# Editing a helical minibinder against a LytTR-type domain

The starting design is a 76-residue minibinder directed at an HTH LytTR-type domain-containing protein from Eubacteriales.

Starting design: MDSRFQRARAEFEAYFEEQLPEARREGLTPEQVEEVERKVRETLENYGQSEELVQNYVPLAVKRFQILAAMGRREQ

Target: MKLFLSKKEDLTETEIEIRYREENEEFNEILSLVRSVGERLIGIRDNGDEQVLSSSGILYFEAVERYVFAYGMSDVFKVRNTLYDLEERFKSSSFVRISKSLLVNICAVRRIVPENGRRLKLILNNGEALIVSRGYVSDLKAAIGMKGEKR

The two are predicted to dock like this:
């Protein structure tokens, strides 16, 4: 693997270019490391203690009242961001809005099945089921590369 | 399990809404946390949810309830 660095003072953000022949294990590992940059959050427990969270450990965010919660496999935290802020922050990652109150990590989705009312149901890696509201089905399908499938 | 999960969730969320005002005013005793936990577990079980889902989800639901109550106390 060769590393090339090019300083350009007129950039508004850092650019990363990956040149590869095949999507092999080396490529996928590099891509994973690059995607993890800036994927940290501060989670707040019920006692007020703060903890650094990795977004990769989060199954979904949920807005309840004026608060937003991050759900992991074994823990729940309050976060300071709005769902809108999180959606914008992670728009190039695996997080997709599925309702007014839910932003889901599609990497945490085990299965996708039809639901009544032209909705979808996501079965998560922890067995939990989330409903994709009708107005958000197109966004979900676009994010995961599905085309026009309805059940 | 899927539609049943959502119905179970609606039932214990309604229970949470009933409990939340008092939890915010008075706080939660360990006994009250155990009662909340029991209610969520029993609701999921009554709707036929797997033992694995119940084990994984019940602690999360209870923790979210505790956080929500704690945030509301700070604003009173």
């Amino acid at each position: 693997m060769k590393l090339f660095l090019s300083k350009k003072e007129d950039l508004t953000e850092t650019e990363i270019e990956i040149r590869y022949r095949e999507e092999n294990e080396e490529f996928n590992e590099i891509l994973s490391l690059v995607r993890s940059v800036g994927e940290r959050l501060i989670g707040i427990r019920d006692n007020g203690d703060e903890q650094v969270l990795s977004s990769s450990g989060i199954l979904y965010f949920e807005a309840v009242e004026r608060y937003v919660f991050a759900y992991g496999m074994s823990d729940v935290f309050k976060v300071r961001n709005t769902l809108y802020d999180l959606e914008e922050r992670f728009k190039s990652s695996s997080f997709v809005r599925i309702s007014k109150s839910l932003l889901v990590n599609i990497c945490a989705v085990r299965r996708i099945v039809p639901e009544n009312g032209r909705r979808l149901k996501l079965i998560l890696n922890n067995g939990e089921a989330l409903i994709v509201s009708r107005g958000y089905v197109s966004d979900l399908k676009a994010a995961i590369g599905m085309k026009g499938e309805k059940r | 399990m899927d539609s049943r999960f959502q119905r179970a969730r609606a039932e214990f969320e309604a229970y949470f809404e009933e409990q939340l005002p008092e939890a915010r005013r008075e706080g939660l005793t360990p006994e009250q946390v155990e009662e909340v936990e029991r209610k969520v577990r029993e609701t999921l079980e009554n709707y036929g949810q797997s033992e694995e889902l119940v084990q994984n989800y019940v602690p999360l639901a209870v923790k979210r309830f505790q956080i929500l109550a704690a945030m509301g106390r700070r604003e009173q």

Nothing here is measured in a lab: every structure and outcome is a computed prediction.

The binder rests helices 1 and 3 against the target's strands and adjoining loops. On helix 1, F5 and Q6 meet target A129, while R9 and R24 pair with target glutamates. On helix 3, L60, R64, I67 and L68 cover a patch that includes target Y67, F69, Y71 and V76.

## I67L

Modeling suggests that, with I67L, the binder gains affinity. Leucine keeps isoleucine's contacts with target D46, F69, V76 and F77 and also reaches R45 and K78. Nearby, binder L68 picks up target V64. Moving the side chain's branch away from the backbone may improve the fit, and leucine generally suits helices better. This variant becomes the current lead.

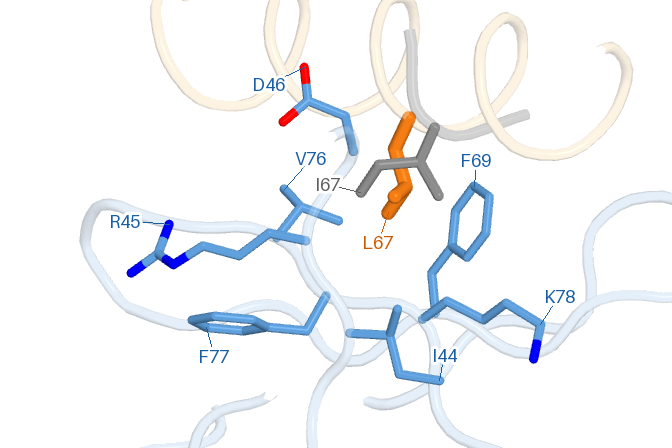
I67L, with the old side chain in gray, the new one in orange, and target residues including D46, F69, V76 and F77 in blue. Throughout, dashed lines are the polar contacts of just the one model drawn; the text follows the consensus of the predictions, so the two can differ.

## L67W

According to the prediction, L67W makes the binder far worse at holding the target. No reliable bound arrangement emerges, so there are no new contacts to inspect. Tryptophan is plausibly too bulky for the space that leucine fills beside target F69 and V76. Leucine stays.

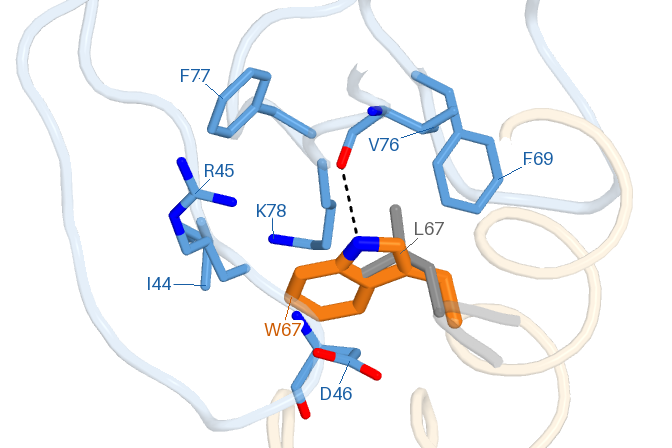
L67W among target residues including D46, F69, V76 and F77.

## L68Y

For the L68Y variant, predicted binding deteriorates sharply. Tyrosine still touches target E65, Y67 and F69 and adds a hydrogen bond to E65, but loses V64. Binder R9 also loses its salt bridge to target E128. The larger ring may shift the binder at a cost the new bond cannot repay, and the edit is dropped.

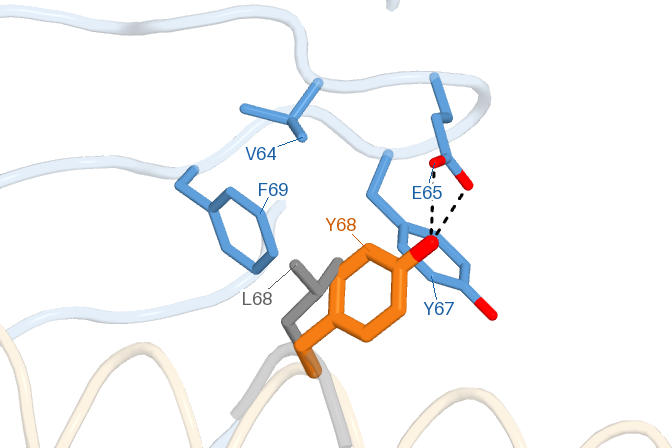
L68Y beside target V64, E65, Y67 and F69.

## A70V

Relative to the current lead, A70V makes the modeled interaction weaker. Both side chains rest on target D46, but binder L67 loses contact with target K78. Valine's branch may crowd this spot or sit poorly in the helix. Alanine is kept.

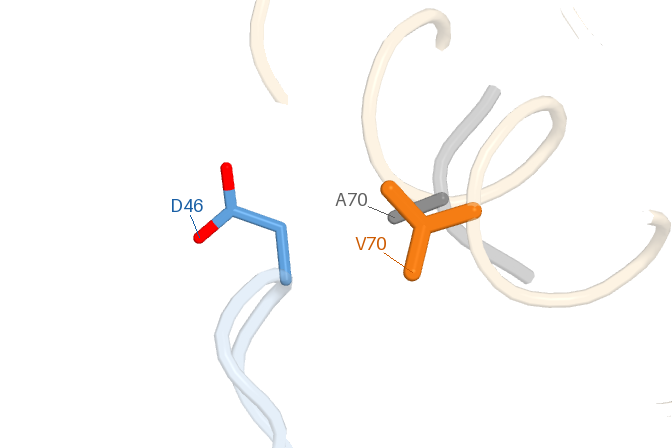
A70V next to target D46.

## E75D

E75D is predicted to be roughly affinity-neutral. Like glutamate, aspartate forms a salt bridge with target R66 and a hydrogen bond with target Y67. The binder's tail seems able to accommodate the shorter acid. The current lead keeps E75.

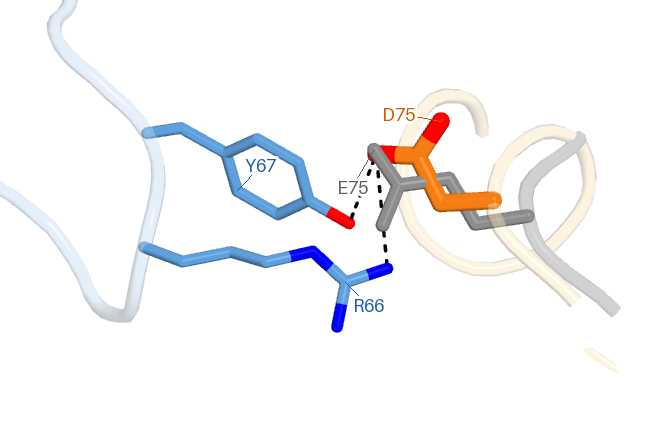
E75D with target R66 and Y67.

## R64F

Upon R64F, the binder loses much of its modeled affinity. Arginine lies against target V64, F69 and Y71, forms a salt bridge with E62 and hydrogen-bonds to Y71. The phenylalanine variant cannot be placed with confidence, perhaps because its ring offers neither polar interaction. The edit is discarded.

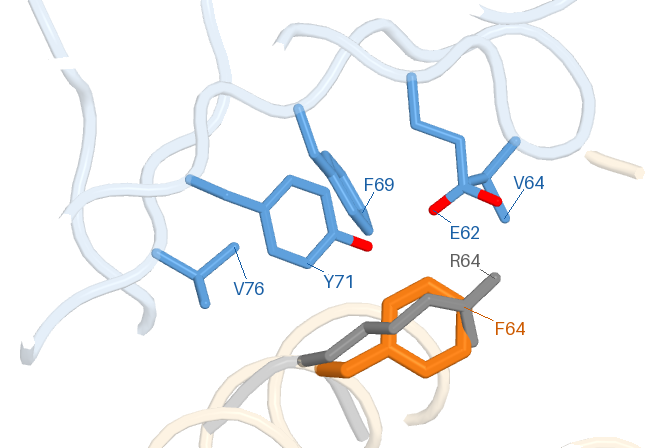
R64F laid onto the earlier design's pose, near target E62, V64, F69 and Y71.

## Q66H

The prediction has Q66H leaving the binder much less able to hold the target. Glutamine only grazes target D46, whereas histidine packs against it and forms a hydrogen bond. However, the salt bridges from binder R9 to target E128 and from binder R64 to target E62 disappear. The local gain may come at the expense of overall seating, and Q66 remains.

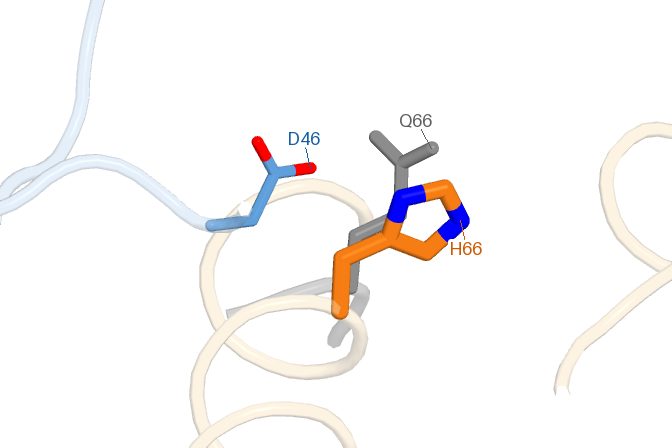
Q66H beside target D46.

## R64L

With R64L, binding is expected to deteriorate greatly, and no dependable complex is found. Leucine, like phenylalanine, cannot replace arginine's bonds to target E62 and Y71. Together, the two variants suggest that hydrophobic packing alone is insufficient here. Arginine stays.

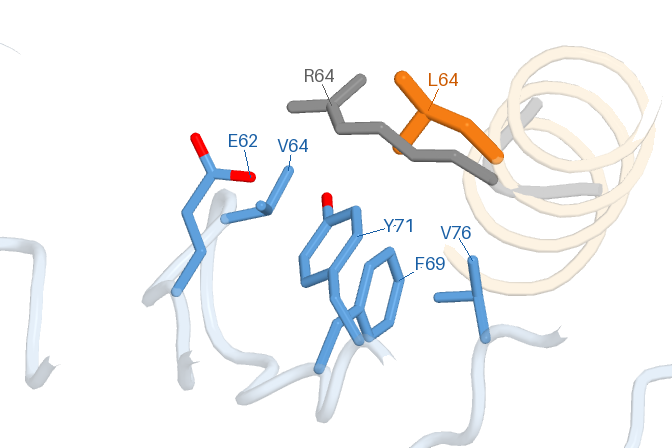
R64L laid onto the earlier design's pose, with target E62, V64, F69 and Y71.

## K63Q

Compared with the current lead, K63Q makes the computed interaction stronger. Glutamine gives up lysine's salt bridge to target D75, keeps the hydrogen bond to the backbone of target S74 and adds one to that of V76. An amide can both donate and accept hydrogen bonds, which may suit this exposed backbone. Distant changes could also contribute, including a new salt bridge from binder D2 to target R119. K63Q is carried forward with I67L.

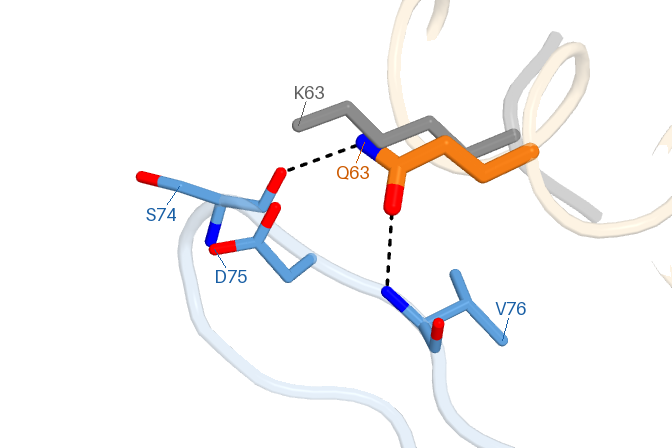
K63Q alongside target S74, D75 and V76.

## M71Q

M71Q is computed to be strongly affinity-reducing. Glutamine retains methionine's contacts with target Y67 and K78 and adds a hydrogen bond to K78. Elsewhere, binder R9 loses its salt bridge to target E128, and binder R74 its bond to the backbone of target D46. The site may prefer a nonpolar partner, and methionine is retained.

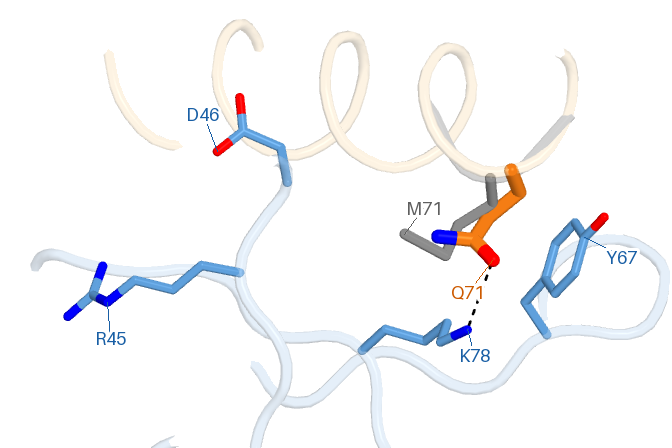
M71Q near target R45, D46, Y67 and K78.

## S3D

Modeling indicates that the binder gains affinity upon S3D. Serine hardly reaches target E115 and K121, while aspartate forms a salt bridge with K121. Neighboring binder D2 trades its salt bridge to target R119 for a hydrogen bond to target N116. The new charge pair likely helps anchor the binder's N-terminus. S3D joins I67L and K63Q in the current lead.

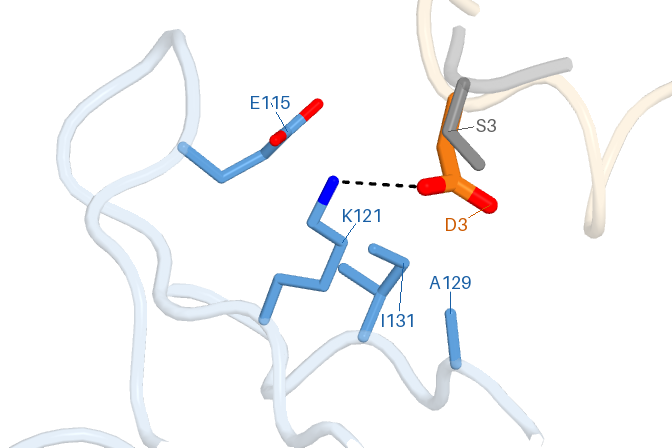
S3D with target E115, K121, A129 and I131.

## Y57F

According to the prediction, Y57F makes the binder worse at holding the target. Either ring lies against target E128, so local contacts do not explain the difference. Farther away, the bonds from binder D2 to target N116 and from binder D3 to target K121 are lost. Tyrosine stays.

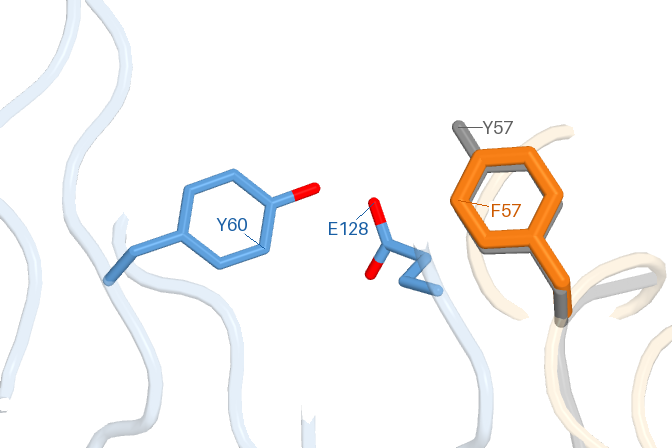
Y57F beside target Y60 and E128.

## E17A

For E17A, predicted binding falls steeply. Neither residue makes a lasting contact with the target, and although binder D2 loses its bond to target N116, the contacts offer no clear explanation. E17 might support the binder's own fold, and it is kept.

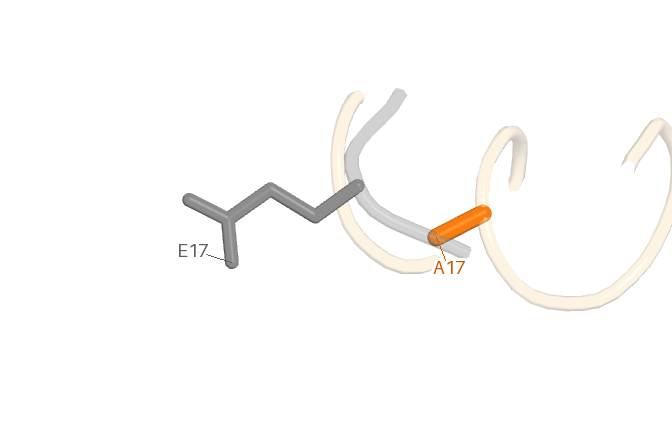
E17A, with no target residue close enough to be drawn.

## E75D on the updated lead

Against the current lead, E75D makes the modeled interaction neither clearly stronger nor weaker. Here glutamate only hydrogen-bonds to target Y67. Aspartate keeps that bond, adds packing and restores the salt bridge to target R66, which suggests that this peripheral pair matters little. The edit is not adopted.

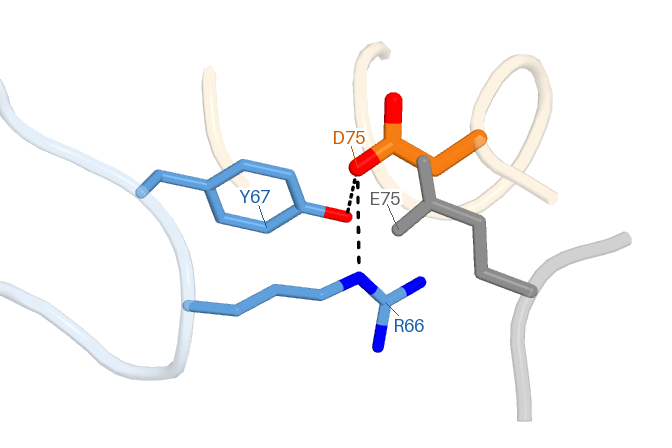
E75D near target R66 and Y67, with the old binder laid onto the new pose.

## Q66P

Q66P is predicted to be severely affinity-reducing. Glutamine rests on target D46, whereas the proline variant has no convincing placement. Proline lacks a backbone hydrogen-bond donor and probably disrupts helix 3 amid its contact residues. Glutamine remains.

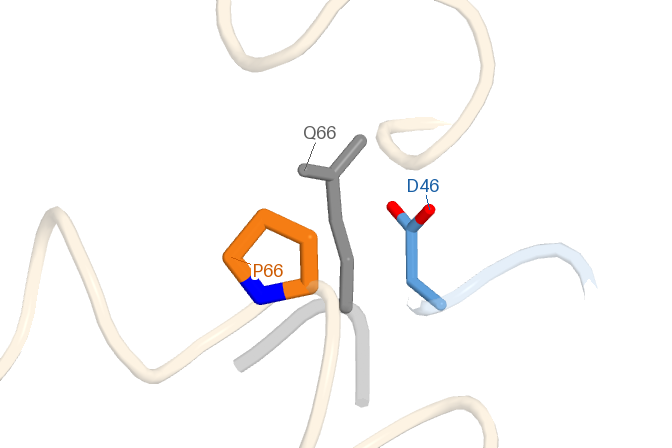
Q66P next to target D46.

## M71F

Modeling suggests that, with M71F, the binder retains about the same affinity. Phenylalanine preserves the contacts with target Y67 and K78 and extends to I44 and R45. There appears to be room for a ring, but the extra contacts bring no clear benefit. The current lead keeps methionine.

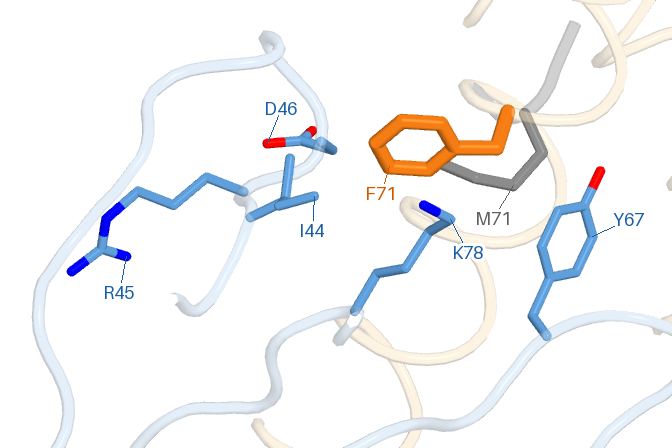
M71F among target I44, R45, D46, Y67 and K78.

## F5I

F5I is expected to make the binder far worse at holding the target. Phenylalanine lies against target E128 and A129, while isoleucine finds no stable contact. Binder D2, D3 and Q6 also lose their bonds to target N116, K121 and A129, respectively. The ring may seat this whole end of helix 1, and the edit is dropped.

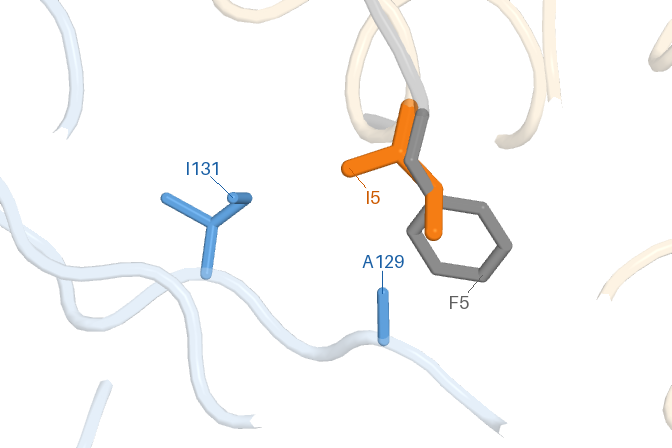
F5I near target A129 and I131, with the old binder laid onto the new pose.

## The final design

The best design combines S3D, K63Q and I67L, and is predicted to bind far better than the start.

Final design: MDDRFQRARAEFEAYFEEQLPEARREGLTPEQVEEVERKVRETLENYGQSEELVQNYVPLAVQRFQLLAAMGRREQ

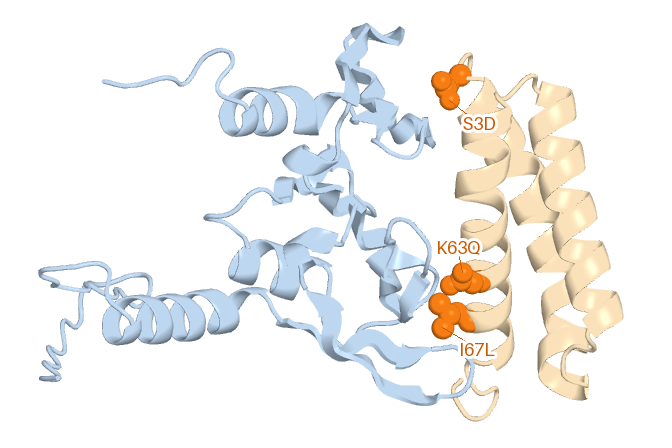
The final complex, with the target in pale blue, the binder in pale orange, and the S3D, K63Q and I67L side chains as orange spheres.

## What this target wants from a binder

The predictions favor an intact helix 3 with closely fitted side chains over target F69 and V76: leucines at binder positions 67 and 68, and a small alanine at 70. Arginine at binder position 64 combines packing with bonds to target E62 and Y71, while glutamine at 63 engages the backbone of target S74 and V76.

At the binder's other end, they favor D3 opposite target K121 and the ring of F5 against target E128 and A129, with binder Q6 and R9 supplying polar contacts. Binder position 71 accepts nonpolar methionine or phenylalanine, and position 75 takes either acid.

The predictions disfavor large aromatics at binder positions 67 and 68, hydrophobic replacements at 64, histidine or proline at 66, and glutamine at 71. They also favor keeping binder E17 and Y57, for reasons the contacts leave unclear. An added hydrogen bond is best judged alongside what the rest of the interface loses.